The target is a bacterial DUF5615 domain-containing protein.

Target sequence: MASFYANENFPLQVVEHLRALGHDVLTSHDAGQANQAIPDEEVLDYATNVGRIVVTLNRRDFILLHRRHPNHAGIVVCTVDADFSGQAQRVRDAVCAVEGMRSQLVRVNRPS

Starting antibody Fv: VH: EVQLVQSGAEVKKPGASVKVSCKASGYTFTDFDMYWVRQAPGQGLEWIGEINPDSGHTNFNEKFKSRATLTVDTSTSTAYLELSSLRSEDTAVYYCARLGADDYWGQGTLVTVSS VL: DIQMTQSPSSLSASVGDRVTITCKASQNIFRMLAWFQQKPGKAPKGLIYSASGLDSGVPSRFSGSGSGTDFTLTISSLQPEDFATYYCQQVYSDSYTFGQGTKVEIK

Here is the predicted structure of the unmutated complex.
């Protein structure tokens, strides 16, 4: 079981499937950060301070943030995927494939 | 210092293929995605696709998906764009770029398609 | 594909003017928008990431704002080197669509 922070762009339907798989997911709405125009650096810092893995669709900027600020609790970057249940399962599988997500970035792509 | 250096200008006939190279230096090539963008004369920017140099995974603008191929050679830190079945509408400057809060662009490669 | 529409297509302005360029997305892209500057004969240059973050080395007279579908690039006091074409780009979907561009010309 892993603890996630789902940022504003991450689909609620995928969050619900992750929760059904037994994961603790805090959304930007849960944290009072929705519609706040919060910089991505601050999103990563917040998630890190509460010990949560960021899950996001914003691959381009979070890959850069990972390289600039590697001391984080983990990052999962995803492509847009209409298969919400499949995406949740692939996120779970990607996180389970590593021995701890601290300072790790993993990618979850839509199946080709 | 991050640099992206592209191959020289090309002149092609319709129906041919072109392969543009982009040699990266000054950073760990496999850490960042490589993007390809083109600009026809007097026109705006058009995204072609991206490649993750570590995994080889690609995403394409649907317009180019059937004709474009993106590859990398990690031993030389070089990315490649190949565009096949060229038409006169493919005449453009082609750019490679590493994009984000720190963006770097190649100098551009003019590909001219004419009969 | 997500359509990105810039307004205006061109504008004329004087040094010292405040310039505002808008970009509208056909669907919610959250804050996943970038702005680029391009001068004739040159590669584009990144200005703004994530709707409002300044790229490295970009002067503070440039600012970005907005979220969802409506975004703005502002130049607070136009300088001679700012006469260029400006593009927005959505980075939410895999299509990574650019707007059509806004040309800023000297009056």
């Amino acid at each position: 079981m892993a603890s996630f922070y789902a940022n504003e762009n991450f689909p609620l339907q995928v969050v619900e499937h992750l929760r059904a798989l037994g994961h603790d997911v805090l959304t930007s709405h849960d944290a009072g950060q929705a519609n706040q125009a919060i910089p991505d650096e601050e999103v990563l810092d917040y998630a890190t301070n509460v010990g949560r893995i960021v899950v996001t669709l914003n691959r381009r900027d979070f890959i850069l943030l990972h390289r600039r600020h590697p001391n984080h609790a983990g990052i999962v970057v995803c492509t847009v995927d209409a298969d919400f249940s499949g995406q949740a399962q692939r996120v779970r599988d990607a996180v389970c494939a590593v021995e701890g997500m601290r300072s790790q970035l993993v990618r979850v792509n839509r199946p080709s | 210092e991050v640099q992206l250096v592209q191959s020289g200008a090309e002149v092609k006939k319709p129906g041919a293929s072109v392969k543009v190279s982009c040699k990266a230096s000054g950073y760990t090539f496999t850490d960042f995605d490589m993007y390809w963008v083109r600009q026809a004369p007097g026109q705006g920017l058009e995204w072609i696709g991206e490649i993750n140099p570590d995994s080889g995974h690609t995403n394409f603008n649907e317009k180019f998906k059937s004709r474009a191929t993106l590859t990398v050679d990690t031993s030389t830190s070089t990315a490649y764009l190949e565009l096949s079945s060229l038409r006169s509408e493919d005449t453009a400057v082609y750019y490679c770029a590493r994009l984000g809060a720190d963006d770097y662009w190649g100098q551009g490669t003019l590909v001219t398609v004419s009969s | 594909d997500i359509q990105m529409t810039q307004s205006p297509s061109s504008l004329s302005a004087s040094v010292g003017d405040r310039v505002t360029i808008t970009c509208k997305a056909s669907q919610n892209i959250f804050r996943m928008l970038a702005w680029f500057q391009q001068k004739p004969g040159k590669a584009p240059k990144g200005l703004i990431y994530s709707a409002s973050g300044l790229d490295s080395g970009v002067p503070s007279r440039f600012s970005g704002s907005g979220s969802g579908t409506d975004f703005t690039l502002t130049i607070s006091s136009l300088q001679p080197e700012d006469f260029a074409t400006y593009y927005c780009q959505q980075v939410y979907s895999d299509s990574y669509t650019f707007g059509q561009g806004t040309k800023v010309e000297i009056k």

Every structure and binding outcome here is a computed prediction, and none has been measured in the lab.

The first mutant is L:F30R/L:V91W (H: and L: mark the antibody's heavy and light chains, each numbered sequentially, and target residues have no prefix). In the starting design, our first parent, L:F30 in CDR-L1 rests against E8 and N9, and L:V91 in CDR-L3 against R60. The pair is a large predicted loss for binding. The model finds no convincing way to dock this mutant. Tryptophan may crowd R60, or arginine may be a poor substitute for the flat ring.

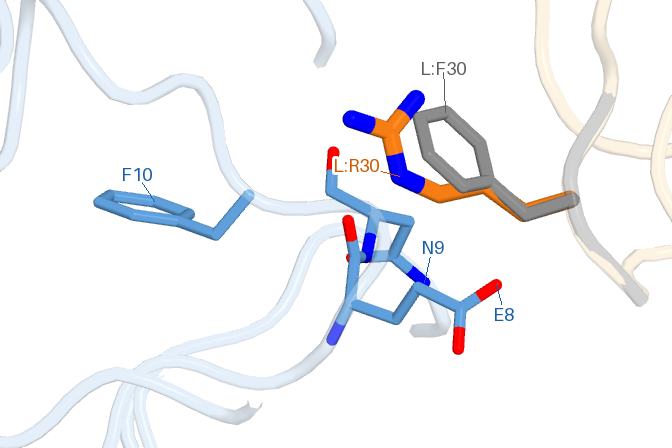
L:F30R laid onto the parent's pose near E8, N9 and F10, with the old side chain gray, the new one orange and target residues blue. Throughout, dashed lines are the polar contacts of just the one model drawn; the discussion ignores those that don't recur across predictions.

L:Y92V shrinks a CDR-L3 tyrosine that lies against L57 and V80. Per the model, binding moves sharply downward from the parent, and no reliable pose emerges. Valine is hydrophobic, like those two target residues, but is probably too short to cover them.

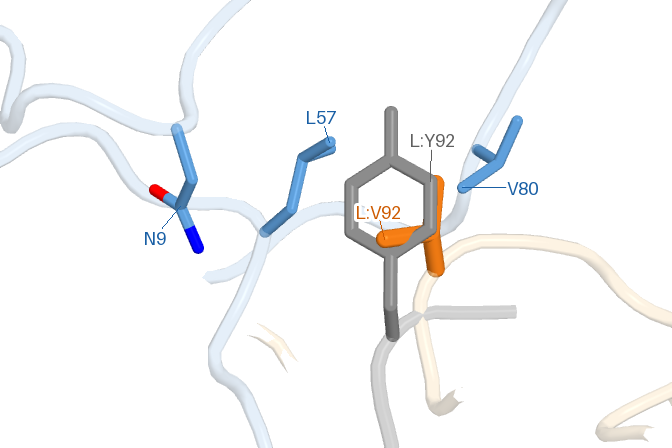
L:Y92V beside N9, L57 and V80.

L:S50R/L:Y96H alters two hydrogen-bonding residues: L:S50 in CDR-L2 bonds to D40 and D61, and L:Y96 in CDR-L3 to R59. The combination likely disfavors complex formation, and strongly. The model cannot place the antibody with confidence. Arginine near two aspartates looks attractive on paper, but it may not fit where a serine sat, and the histidine could also be responsible.

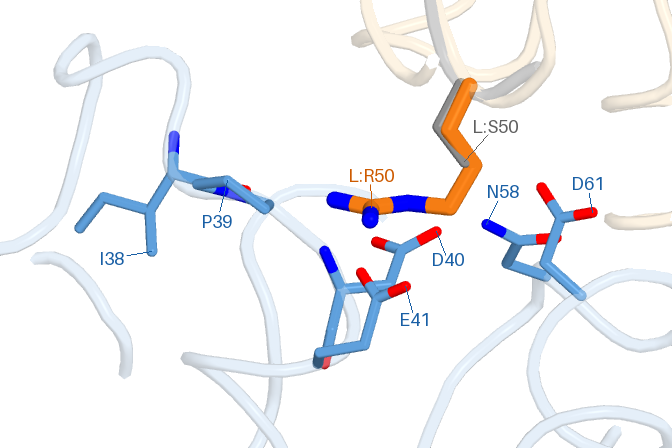
L:S50R laid onto the parent's pose near D40, E41, N58 and D61.

H:N52W puts a large ring in CDR-H2, where the asparagine touches R107. The change is a predicted gain for binding, and this mutant becomes the parent. The tryptophan lies against both R107 and N109, while H:D31 picks up a backbone hydrogen bond to R67. A broad indole plausibly covers these flat polar groups better than asparagine can.

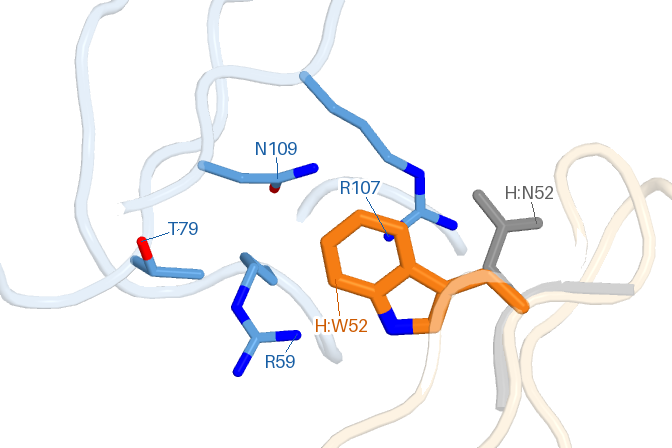
H:N52W among R59, T79, R107 and N109.

H:L99Y/L:F30Y introduces two tyrosines, one for the CDR-H3 leucine against R60 and one for the phenylalanine against E8 and N9. Modelled binding moves downward relative to the parent. H:Y99 still meets R60, but H:Y35 and L:Q89 lose hold of it, and L:Y30 keeps only N9. New salt bridges from H:D33 to R59 and H:D54 to R107 do not make up the difference. Extra bulk may disturb the fit around R60, though neither change is tested alone.

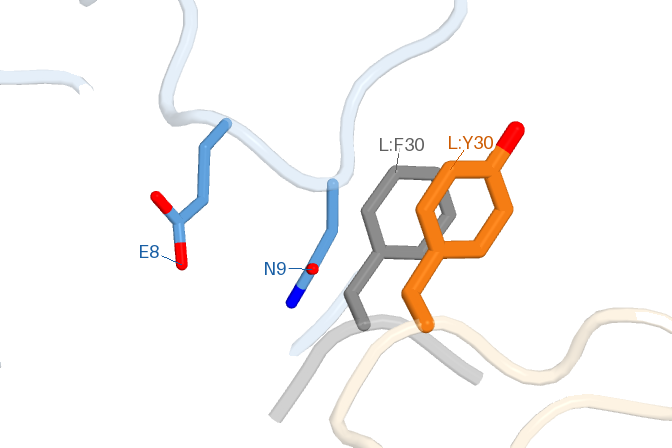
L:F30Y next to E8 and N9.

L:D94W replaces a CDR-L3 aspartate that forms a salt bridge with R110. It likely disfavors complex formation. The tryptophan touches T79 and R110, and the heavy chain adds polar contacts to R59 and N109, but L:Y96 slips off R60. R110 appears better served by an opposite charge than by a ring.

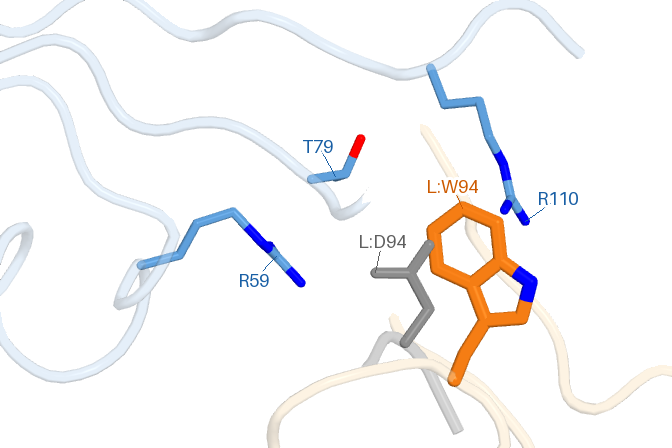
L:D94W with R59, T79 and R110.

L:R31K/L:Y92N changes the CDR-L1 arginine that touches A37, along with the tyrosine on L57 and V80. Together they are a computed loss for binding. The lysine pairs with D40 and bonds to the backbone of I38, and the asparagine bonds to N9. However, position L:92 no longer covers L57 and V80, and L:M32 also leaves L57. The new polar contacts probably fail to repay the lost hydrophobic packing.

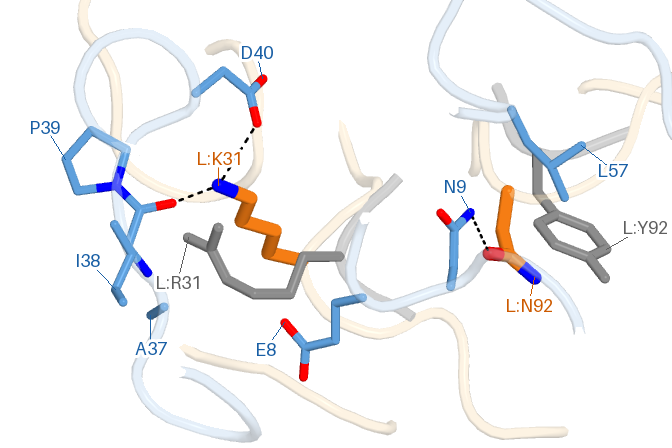
L:R31K/L:Y92N with N9, A37, I38, D40 and L57.

H:D33F swaps out the CDR-H1 aspartate that forms a salt bridge with R107. Per the model, binding drops far below the parent's. There is no trustworthy pose to inspect, but losing the charge partner of R107 is a plausible cause, perhaps compounded by the ring's bulk.

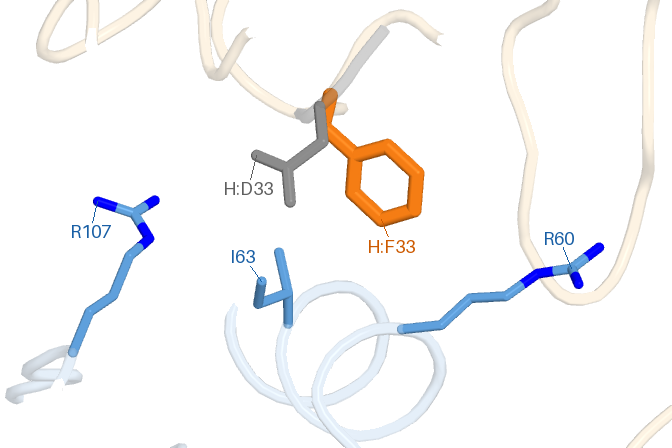
H:D33F near R60, I63 and R107.

H:L99I exchanges the leucine against R60 for its isomer. The change likely disfavors complex formation. Isoleucine still touches R60 and nothing else is gained or lost, so the contacts do not explain the result.

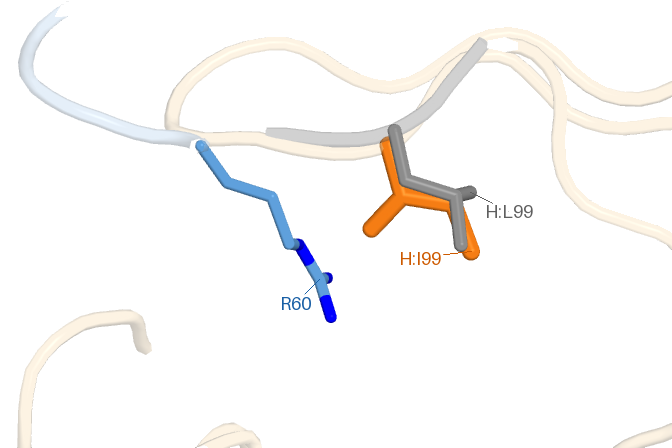
H:L99I beside R60.

H:D31T changes a CDR-H1 aspartate that holds R67 through packing, a salt bridge and a backbone hydrogen bond. It is a large loss for predicted binding. Threonine stays against R67 but keeps neither polar interaction, and a new contact between H:W52 and T79 does not compensate. This helix arginine seems to need a negative partner.

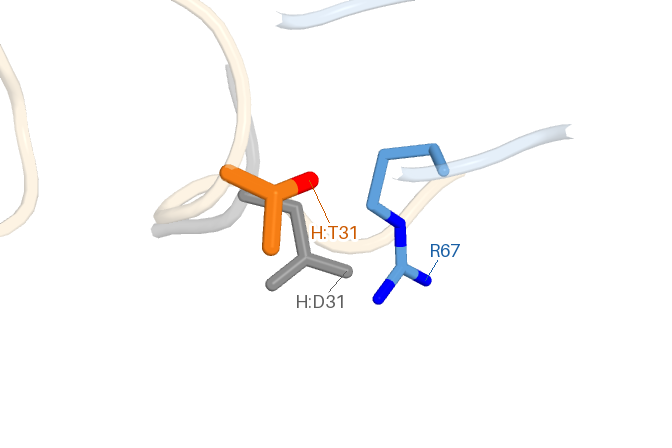
H:D31T beside R67.

H:G100H/L:S93D enlarges two small residues: H:G100 in CDR-H3 only grazes R60 and D61, and L:S93 in CDR-L3 hardly reaches V80. Modelled binding moves upward, making this mutant the new parent. The histidine settles against R60 and I63 and hydrogen-bonds to the R60 backbone. L:D93 now rests on V80, and H:D33 gains a salt bridge to R59. Both changes appear to fill unused space, so the credit cannot be assigned to either one.

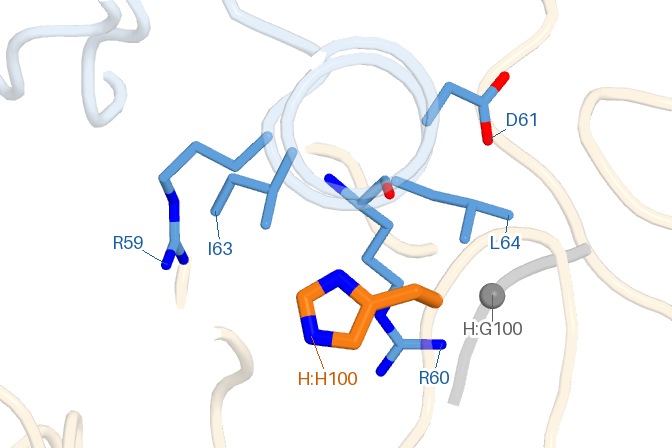
H:G100H among R59, R60, D61, I63 and L64.

L:Y92V returns on this parent, where the tyrosine still covers L57 and V80. It likely disfavors complex formation, though less severely than before. This time there is a pose to read, and the valine misses L57 and only brushes V80. That supports the idea that this position needs reach as well as hydrophobicity.

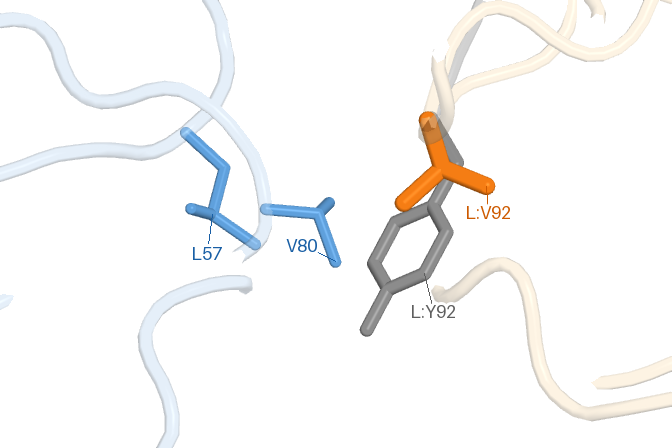
L:Y92V with L57 and V80.

L:V91A/L:Y96S trims two CDR-L3 residues, the valine against R60 and the tyrosine hydrogen-bonded to R59. The pair is a predicted gain for binding and is carried into the parent. Alanine still touches R60, while serine gives up the R59 bond and only skims R60. H:Y35 loses its R60 contact too. These losses do not explain an improvement, although smaller side chains might relieve crowding around the two arginines.

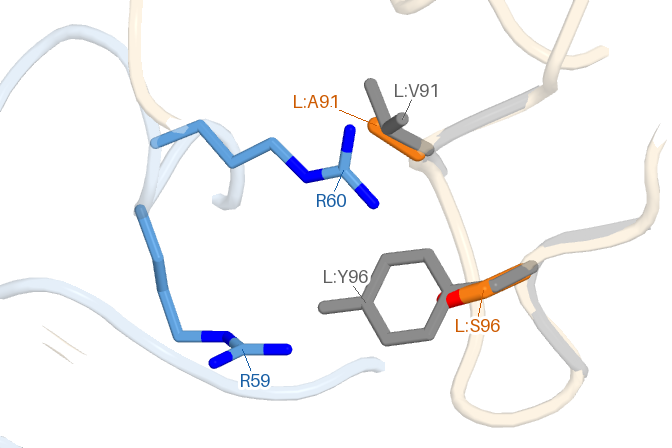
L:V91A/L:Y96S next to R59 and R60.

H:W52D puts an acid in place of the tryptophan, which by now spans R59, T79, R107 and N109. Per the model, binding moves downward from the parent. The aspartate forms a salt bridge with R107 but abandons the rest of that surface. The backbone bond from H:D31 to R67 and the contact of H:A101 with D61 also disappear. With H:D33 already paired to R107, broad coverage is probably worth more here than another charge.

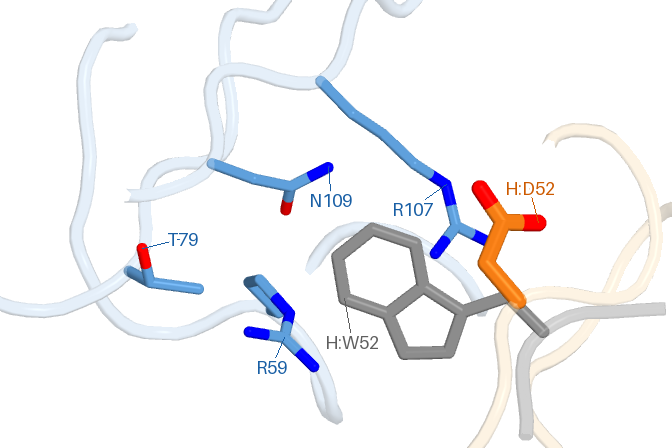
H:W52D among R59, T79, R107 and N109.

H:D33S substitutes a small, neutral side chain for the aspartate paired with R107. It likely disfavors complex formation by a wide margin, and the model settles on no dependable pose. Since serine and phenylalanine both fare so badly, the missing carboxylate is a better explanation than size.

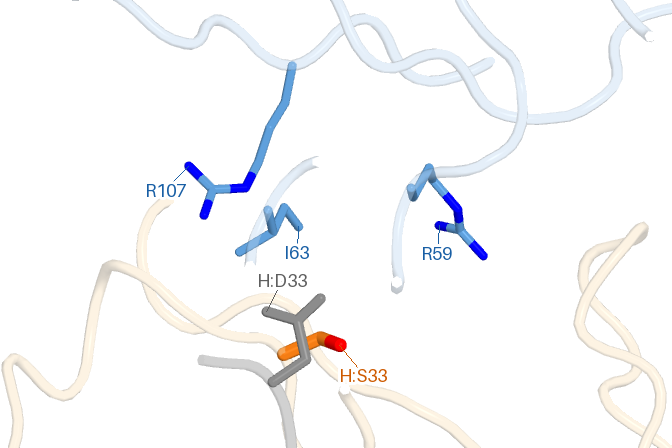
H:D33S near R59, I63 and R107.

H:W52Q/L:Q89D replaces the tryptophan over R59, T79, R107 and N109, plus a CDR-L3 glutamine that hydrogen-bonds to R60. The pair is roughly binding-neutral in the prediction, so the parent stays. H:Q52 hydrogen-bonds to R107 and N109, L:D89 forms a salt bridge with R60, and several contacts shift elsewhere. New polar interactions may balance the lost ring, but one change could also be masking the other.

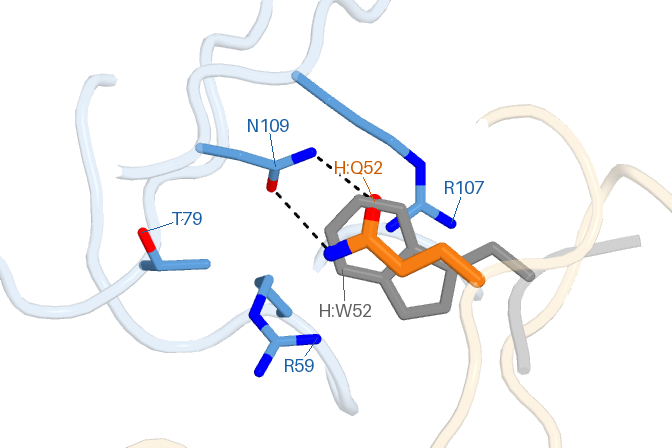
H:W52Q with R59, T79, R107 and N109.

H:L99W/L:D55Q changes the leucine against R60 and a CDR-L2 aspartate that has no consistent contact with the target. Computed binding moves downward relative to the parent. Tryptophan still meets R60, but L:A91 loses it, H:A101 leaves D61, and L:R31 loses a salt bridge with E8. The ring may push its neighbors out of place, though an effect of L:D55Q cannot be excluded.

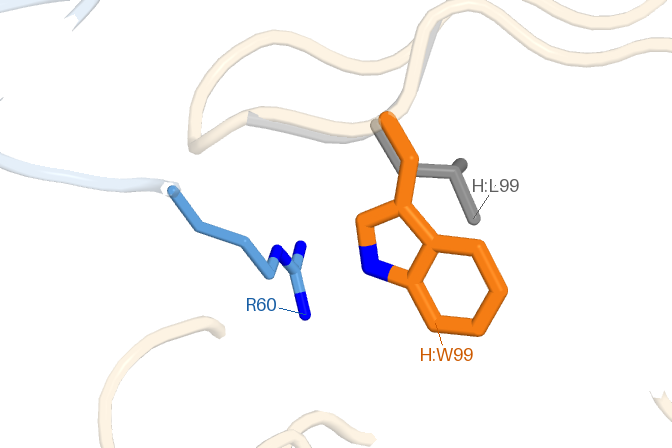
H:L99W beside R60.

The best design overall carries H:N52W/H:G100H/L:V91A/L:S93D/L:Y96S. It is predicted to bind far better than the starting antibody, with a confidently modelled interface.

Final sequence: VH: EVQLVQSGAEVKKPGASVKVSCKASGYTFTDFDMYWVRQAPGQGLEWIGEIWPDSGHTNFNEKFKSRATLTVDTSTSTAYLELSSLRSEDTAVYYCARLHADDYWGQGTLVTVSS VL: DIQMTQSPSSLSASVGDRVTITCKASQNIFRMLAWFQQKPGKAPKGLIYSASGLDSGVPSRFSGSGSGTDFTLTISSLQPEDFATYYCQQAYDDSSTFGQGTKVEIK

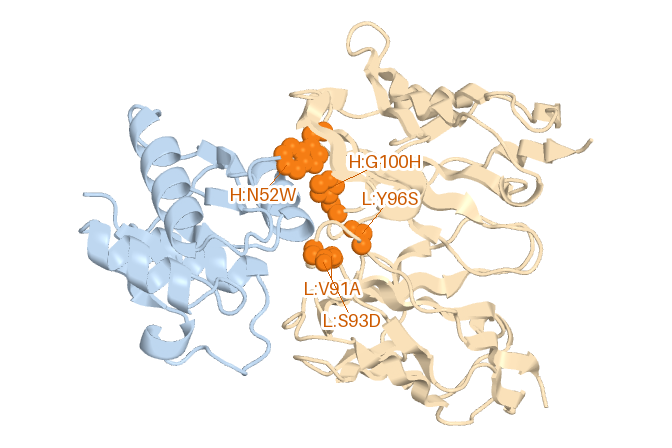
The final complex, with the target pale blue, the antibody pale orange and the side chains that differ from the start as orange spheres.

Against this arginine-rich surface, the predictions favor well-placed acids above all: H:D31 for R67, H:D33 for R107 and L:D94 for R110. Replacing any of them costs predicted binding, most severely in CDR-H1. H:E50 and H:D102 make similar pairs with R59 and R68, although no mutant tests them.

The predictions also favor large aromatic rings where there is a surface to cover, with tryptophan at H:52 across R107 and its neighbors and tyrosine at L:92 over L57 and V80. Around R60, shape seems to matter most. Leucine is preferred at H:99, histidine at H:100 is favored together with aspartate at L:93, and the small pair of alanine at L:91 and serine at L:96 beats the original residues.

The things to avoid are neutralizing those acids, shortening L:92 and, on the weaker evidence of double mutants, placing big rings at H:99 or L:91 or arginines at L:30 or L:50. New contacts alone are a poor guide, since several mutants gain hydrogen bonds or salt bridges and are still predicted to bind less well.